# A nanobody against a cyanobacterial plasmid stabilization protein

The nanobody covers a surface where helices meet a strand on the plasmid stabilization system protein from Cyanophyceae. Hydrophobic side chains form a patch there, bordered by polar and charged groups.

Target sequence: MAFRVEISPSALTDAEEAFLYMQKDSSLNAEEWYNGLVNAILSLENLPNRCPLASESEEIGREIRQLIYKRYRILFSVSEEIVQVLRIRHTARDWLSSDEL

Starting nanobody: EVQLVESGGGLVQPGGSLRLSCAASGRIFRFFATAWYRQAPGKGRELVAGISRNGNTDYADSVKGRFTISRDNAKNTLYLQMNSLRPEDTAVYYCVADQGGRITPDDDDDDGADYWGQGTLVTVSS

Predicted starting complex, target first:
């Protein structure tokens, strides 16, 4: 079953900020990272429920799943046939609160 | 929010050319379909040209062969090259972005586009 993958404005901003941060050190590395990020996100079209629940899920009261890509957490929810990418957050940062969703 | 800002409109004589630009606030083209709509005075909005996330283009019949939609991923910019302009091309042109794939000429339904720019006026007059 194929899901439609949508990215929230917040997640789009998260990705842009990470890209620009990496671009300061190397434009090539930033581009390679971004292309891989896009591929990782689009992979959620298939079997998105294979990804484990994020630790935040119980505290927030929502089923939020994560996919790890190169030290970033792709945080998403699944409903019906839609994957909604909510945030893209560096693994070293604190867990999300409900305010950040 | 995704912000879209159009530029490049103006007054041009019939048979002339203009190039419209739409600057986006982020790297949207891998995640959004994008398009140009127009609205002539006293008329509804209509699709002019669209480009899918995968790069597939589509055009209204009235502009085929005269207009070309394109995008520059590095600059986060959508373009519309308008050649052989006619007085009936006079309209406000809007840049739009949508994740749902609802940009289609056959429907003429623009309710589903997620984000709209403010528009740029194109006047074709002798």
């Amino acid at each position: 079953m194929a899901f439609r993958v949508e990215i929230s404005p917040s997640a789009l901003t998260d990705a842009e900020e990470a890209f620009l941060y990496m671009q300061k050190d190397s434009s090539l590395n930033a581009e390679e990272w971004y292309n891989g990020l896009v591929n990782a996100i689009l992979s959620l079209e298939n079997l998105p429920n294979r990804c484990p629940l994020a630790s935040e899920s119980e505290e927030i009261g929502r089923e939020i799943r994560q996919l790890i890509y190169k030290r970033y957490r792709i945080l998403f929810s699944v409903s019906e046939e839609i994957v909604q990418v909510l945030r893209i957050r560096h693994t070293a940062r604190d867990w999300l609160s409900s305010d950040e969703l | 929010e995704v912000q879209l800002v159009e530029s490049g409109g103006g007054l041009v004589q019939p048979g002339g050319s203009l190039r419209l630009s739409c600057a986006a606030s982020g790297r949207i083209f891998r995640f959004f379909a994008t398009a140009w709509y127009r609205q002539a005075p006293g008329k509804g909005r209509e699709l002019v040209a669209g480009i899918s996330r995968n790069g597939n283009t589509d055009y209204a019949d009235s502009v085929k062969g005269r207009f070309t939609i394109s995008r520059d991923n590095a600059k986060n910019t959508l373009y519309l090259q308008m050649n052989s302009l006619r007085p009936e091309d006079t309209a406000v042109y809007y840049c739009v972005a949508d994740q749902g794939g609802r940009i289609t000429p056959d429907d003429d339904d623009d309710d589903g586009a997620d984000y709209w720019g403010q528009g740029t006026l194109v006047t074709v007059s002798s």

Numbering is sequential along each chain and follows no antibody scheme. All structures and outcomes here are computed predictions, and none comes from an experiment. Mutations are always in the binder, and each variant is made from and compared with the reference, the best design so far.

## CDR1 and CDR2 on the helical face

The first variant is R30Q/F31L/N54R. Binder R30 touches target V38, F31 lies against target I7, L12, V38 and I41, and N54 has no steady partner. The combination is computed to be strongly favorable and becomes the reference.

Q30 now meets target Y34 and V38 and hydrogen-bonds to N35, while L31 keeps target I7, V38 and I41. R54 reaches target L42 and forms a salt bridge with E45. Among other shifts, binder I28 gains target L12, F32 gains target I7, and R53 bonds to the backbone of target V5, while Q99 leaves target E6. New polar links around the hydrophobic patch probably help, though this variant isolates none of the mutations.

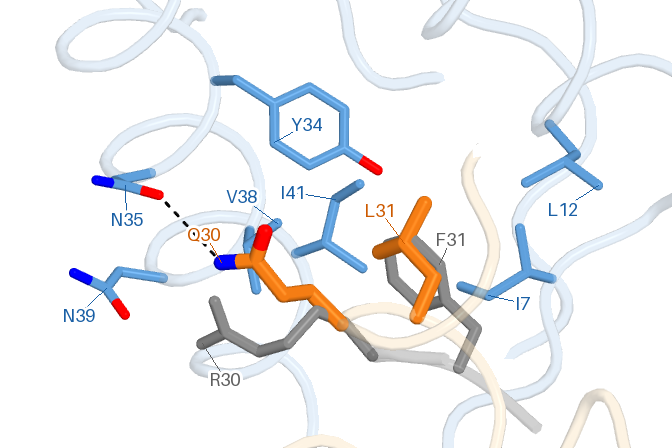
F31L and R30Q near target I7, Y34, N35, V38 and I41, with old side chains gray, new ones orange and target residues blue. These views use one predicted model apiece and draw its polar contacts as dashes; the text goes by what most predictions agree on, which may be fewer bonds.

In G26K/R27V/L31Y, the original G26 grazes target E16, R27 rests on target F19 and Y34 and pairs with E31, and L31 sits in the hydrophobic patch. The result is computed to be strongly unfavorable. No reliable pose emerges, so a lost salt bridge and a crowded tyrosine are only possible causes.

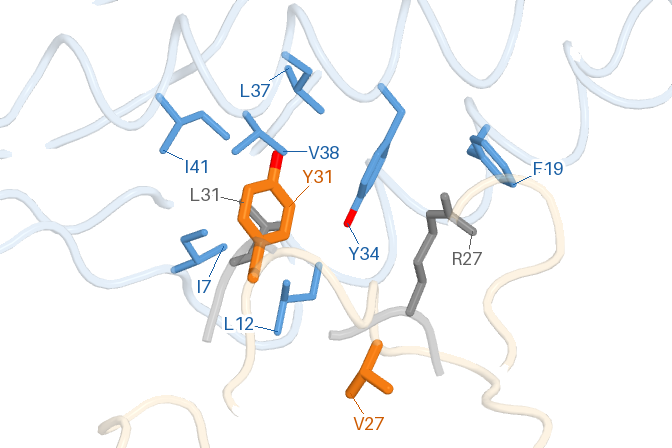
L31Y and R27V with target I7, F19, Y34, V38 and I41.

Q30N shortens the amide side chain that touches target Y34, V38 and N35. This is computed to be unfavorable by a wide margin. N30 retains only target V38, suggesting that glutamine's extra methylene supplies the reach for the other partners.

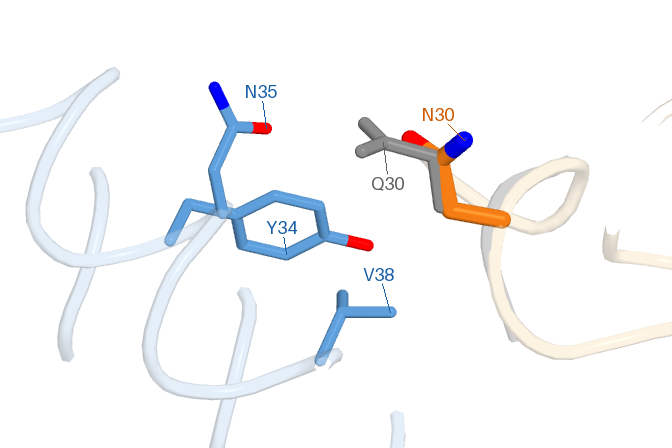
Q30N beside target Y34, N35 and V38.

## The strand edge and the hydrophobic patch

Y115G removes a CDR3 ring that only brushes target P9. The change is computed to be strongly unfavorable. G115 has no steady contact, and the backbone hydrogen bond between binder Q99 and target I7 disappears. The tyrosine may support the loop shape that this bond needs.

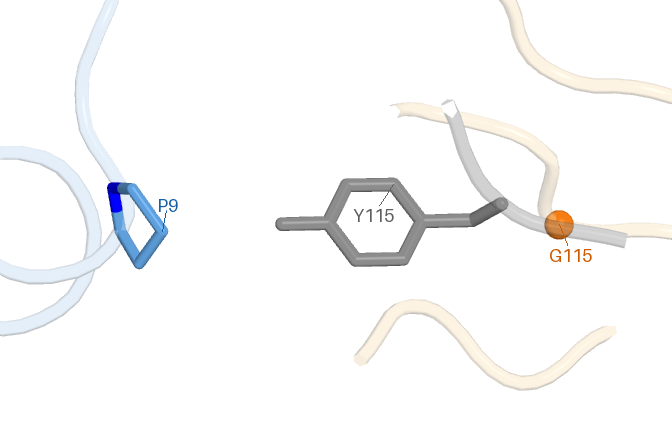
Y115G next to target P9.

R27Y/L31F/G100T alters the arginine paired with target E31, the leucine on target I7, V38 and I41, and a glycine skimming target R4, V5 and E6. Together the mutations are computed to be highly unfavorable. The binder cannot be placed with confidence, and either lost charge or added bulk could be responsible.

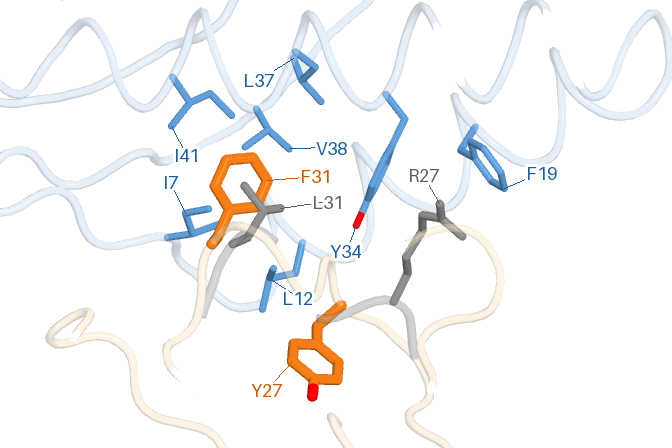
L31F and R27Y among target I7, F19, Y34, V38 and I41.

I28M replaces a branched side chain resting on target L12, and is computed to be strongly unfavorable. M28 has no lasting contact, binder F32 loses target I7, and Q99 trades its backbone-to-backbone bond with I7 for a side-chain bond. Isoleucine's compact shape may help seat both loops.

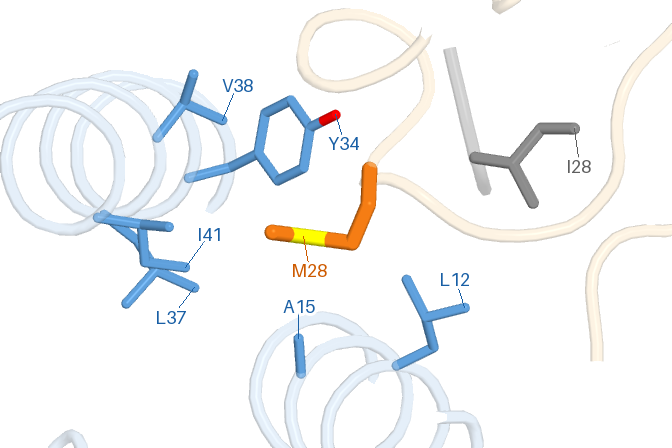
I28M with target L12, A15, Y34 and L37.

Binder R53 hydrogen-bonds to the backbone of target V5 and leans on L42. Its mutation R53Y is computed to be very unfavorable. No dependable pose results, plausibly because a rigid ring cannot reproduce arginine's reach and hydrogen bonding.

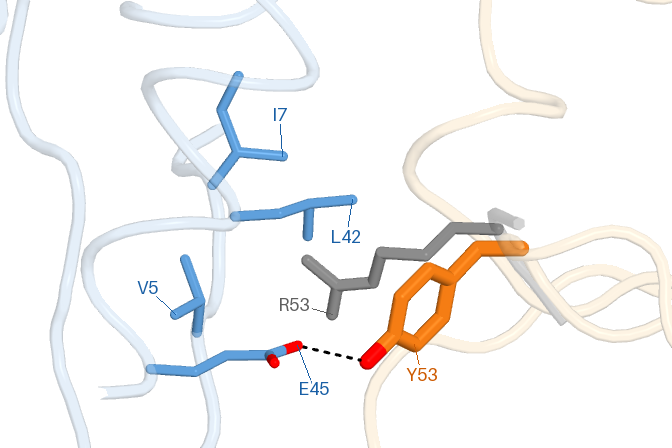
R53Y near target V5, I7, L42 and E45.

Next comes R54N/Q99R/A113I. R54 engages target L42 and E45, Q99 shares a backbone bond with target I7, and A113 has no regular partner. This variant is computed to be unfavorable. N54 only grazes target L42, R99 forms a salt bridge with target E6, I113 stays unengaged, and Q30 loses target Y34. The new charge pair apparently does not make up for what is lost.

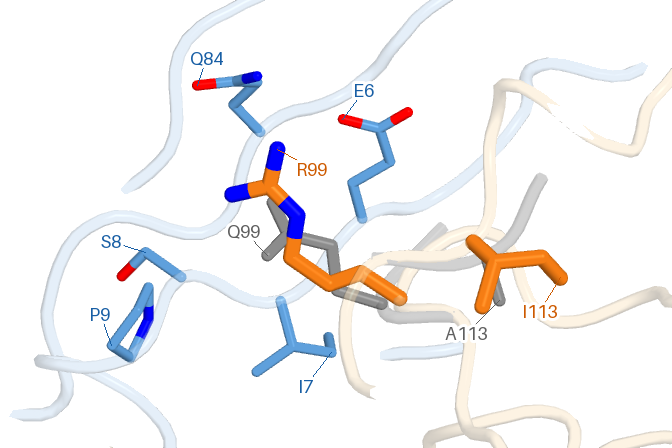
Q99R and A113I with target E6, I7, S8, P9 and Q84.

F32M exchanges the ring lying against target I7 and L12 for a flexible chain. The effect is computed to be about neutral, and the reference keeps F32. M32 holds target L12 alone, so the I7 contact from this position seems dispensable.

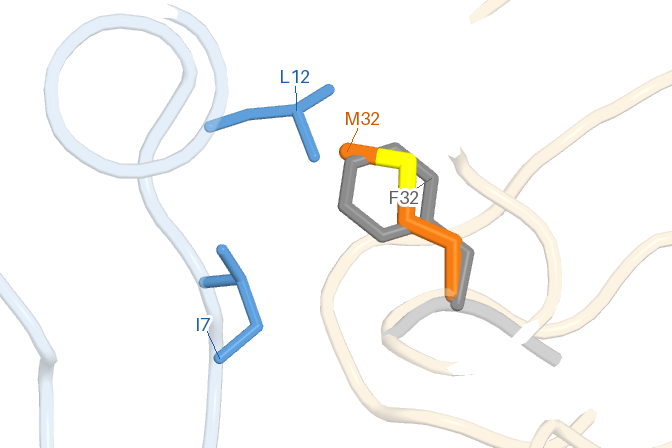
F32M beside target I7 and L12.

I28E puts a carboxylate where isoleucine touches target L12. It is computed to be strongly unfavorable, with no trustworthy pose. The cost of burying a charge against a hydrophobic surface is a likely reason.

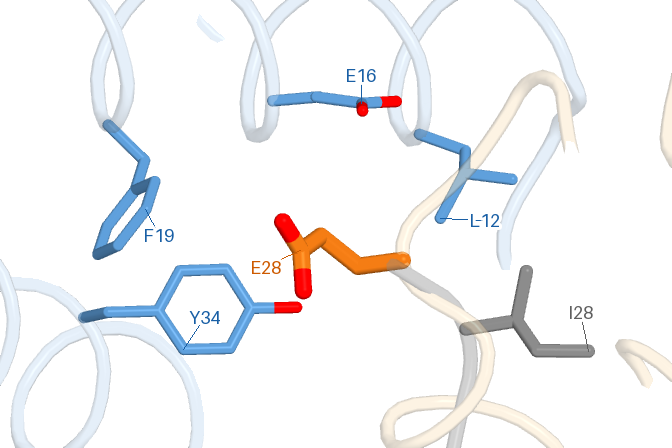
I28E, laid onto the earlier design's pose, with target L12, E16, F19 and Y34.

## The CDR2 contacts and their neighbors

R54N, now alone, restores the starting residue in place of the arginine on target L42 and E45. The reversal is computed to be strongly unfavorable. N54 has no steady partner and binder L31 loses target I41, although R27 gains a backbone hydrogen bond to target E16. This isolates R54 as valuable, probably for both its charge and its length.

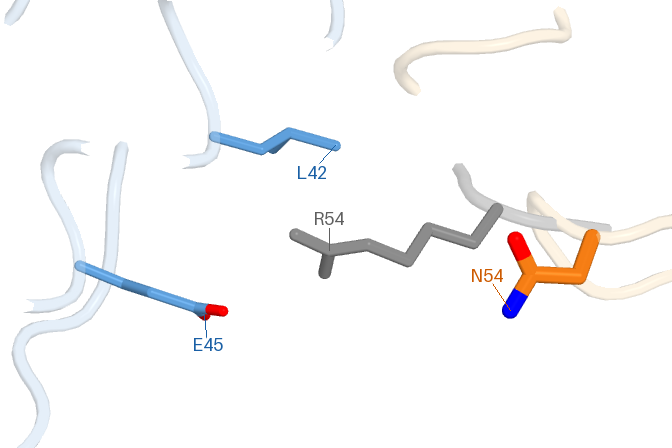
R54N facing target L42 and E45.

L31V/R53K/R54N changes the leucine in the hydrophobic patch and both arginines spanning target V5, L42 and E45. The set is computed to be highly unfavorable and yields no convincing placement. R54N could account for this by itself, leaving the effects of valine and lysine unresolved.

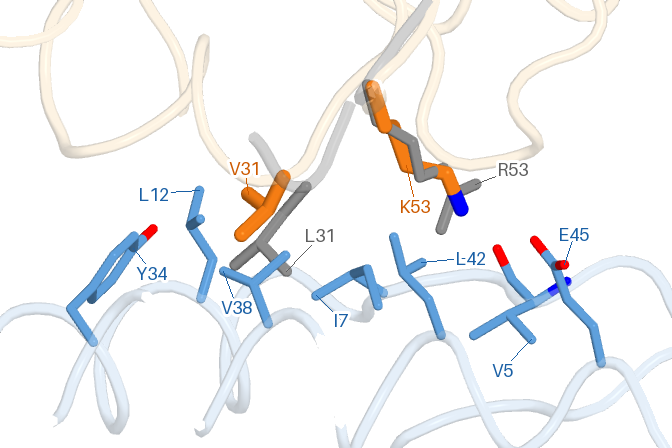
L31V and R53K, laid onto the earlier design's pose, near target V5, I7, V38 and L42.

L31M/R53M/Q99M places methionine at the same leucine and at the residues bonded to the backbones of target V5 and I7. It is computed to be strongly unfavorable. The binder adopts a different pose: M31 adds target Y34 and L37, M53 moves to target E16, and M99 meets target Y34. Losing both bonds to the strand may outweigh the broader contact at position 31.

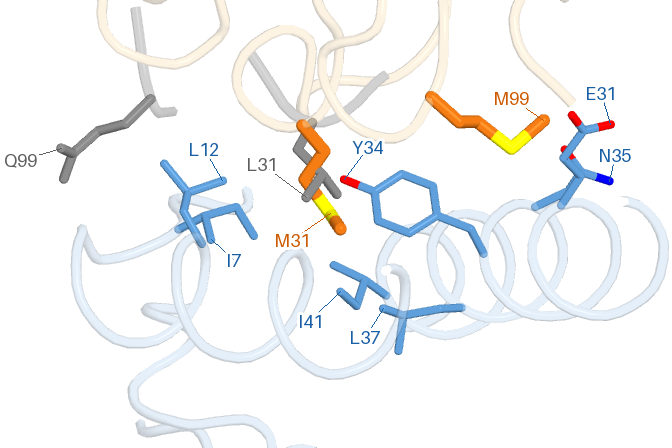
L31M and Q99M with target I7, Y34, L37 and I41.

## CDR3 and the polar rim

Q99R alone changes the residue whose backbone pairs with target I7. It is computed to be favorable and is carried forward in the new reference. R99 preserves that bond and also lies against I7, which may explain the gain. The salt bridge to target E6 seen in R54N/Q99R/A113I does not appear here.

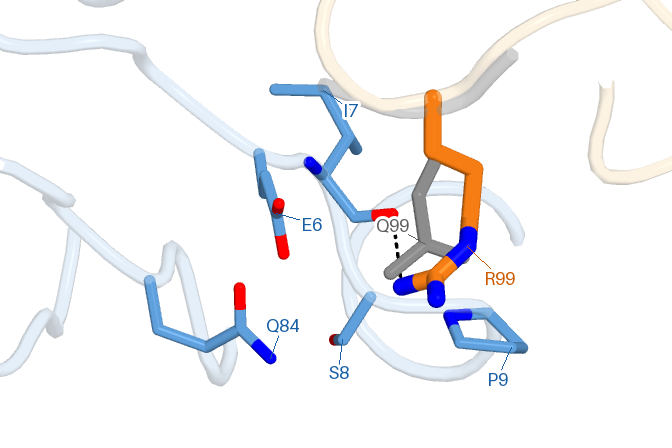
Q99R alongside target E6, I7, S8, P9 and Q84.

Q30I/R53I/Y115I replaces the hydrogen-bonding partners of target N35 and V5, plus the ring near target P9. Against the updated reference, it is computed to be very unfavorable. The pose is uncertain. Isoleucine's side chain can make neither hydrogen bond, which offers one explanation.

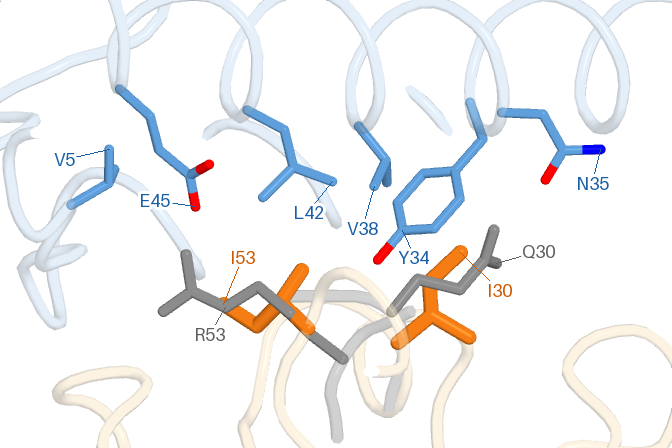
Q30I and R53I with target V5, Y34, N35, V38 and L42.

In Q30Y/R99S/G100L, the outgoing Q30 touches target Y34, N35 and V38, R99 holds target I7, and G100 skims the strand. The outcome is computed to be strongly unfavorable. Y30 keeps target Y34 and V38 but loses N35, and S99 bonds to target E6 instead of I7. L100 makes a backbone hydrogen bond to target R4 and touches E6 and I82. These additions seem to be poor substitutes for the lost interactions.

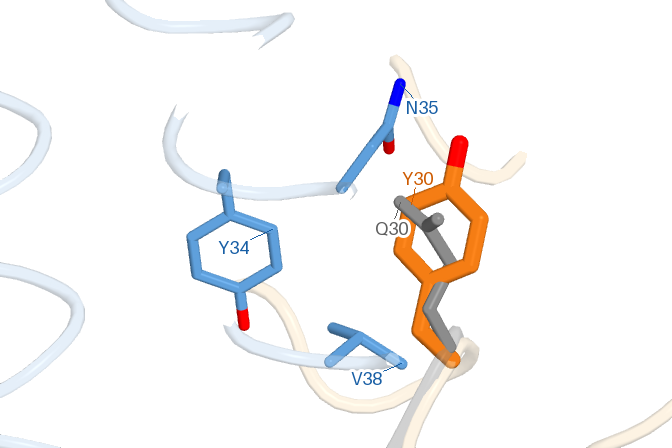
Q30Y beside target Y34, N35 and V38.

## The interface as a whole

The best design carries R30Q/F31L/N54R/Q99R. It is computed to be strongly favorable relative to the start, and its interface is predicted with moderate confidence.

Final nanobody: EVQLVESGGGLVQPGGSLRLSCAASGRIFQLFATAWYRQAPGKGRELVAGISRRGNTDYADSVKGRFTISRDNAKNTLYLQMNSLRPEDTAVYYCVADRGGRITPDDDDDDGADYWGQGTLVTVSS

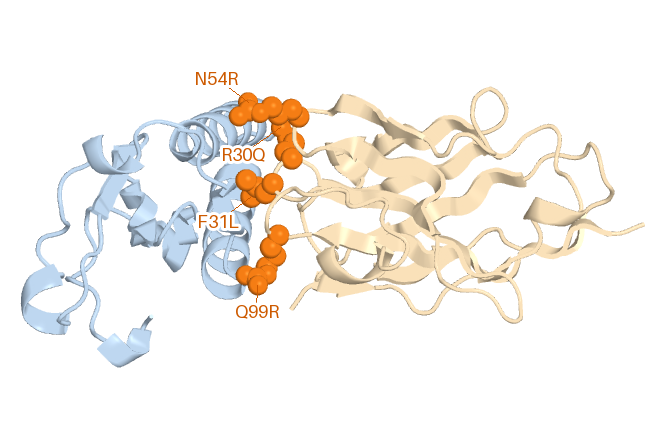
The final complex, with the target pale blue, the binder pale orange and side chains that differ from the start as orange spheres.

The predictions favor hydrophobic CDR1 side chains over target I7, L12, V38 and I41: isoleucine at binder position 28, leucine at 31, and phenylalanine or methionine at 32. The case for L31 is less direct, since it never changes alone. The same caution applies to binder R27, which covers target F19 and Y34 and pairs with E31.

Around that patch, they favor long polar side chains: Q30 reaching target N35, R53 reaching the backbone of target V5, and R54 pairing with target E45. In CDR3, they favor R99 with its backbone bonded to target I7, and keeping Y115 despite its slight contact.

The changes to avoid, by these predictions, are shortening Q30 or R54, putting a charge or methionine at 28, placing tyrosine at 53, and giving up hydrogen bonds to the target's V5 and I7 backbone for extra hydrophobic contact.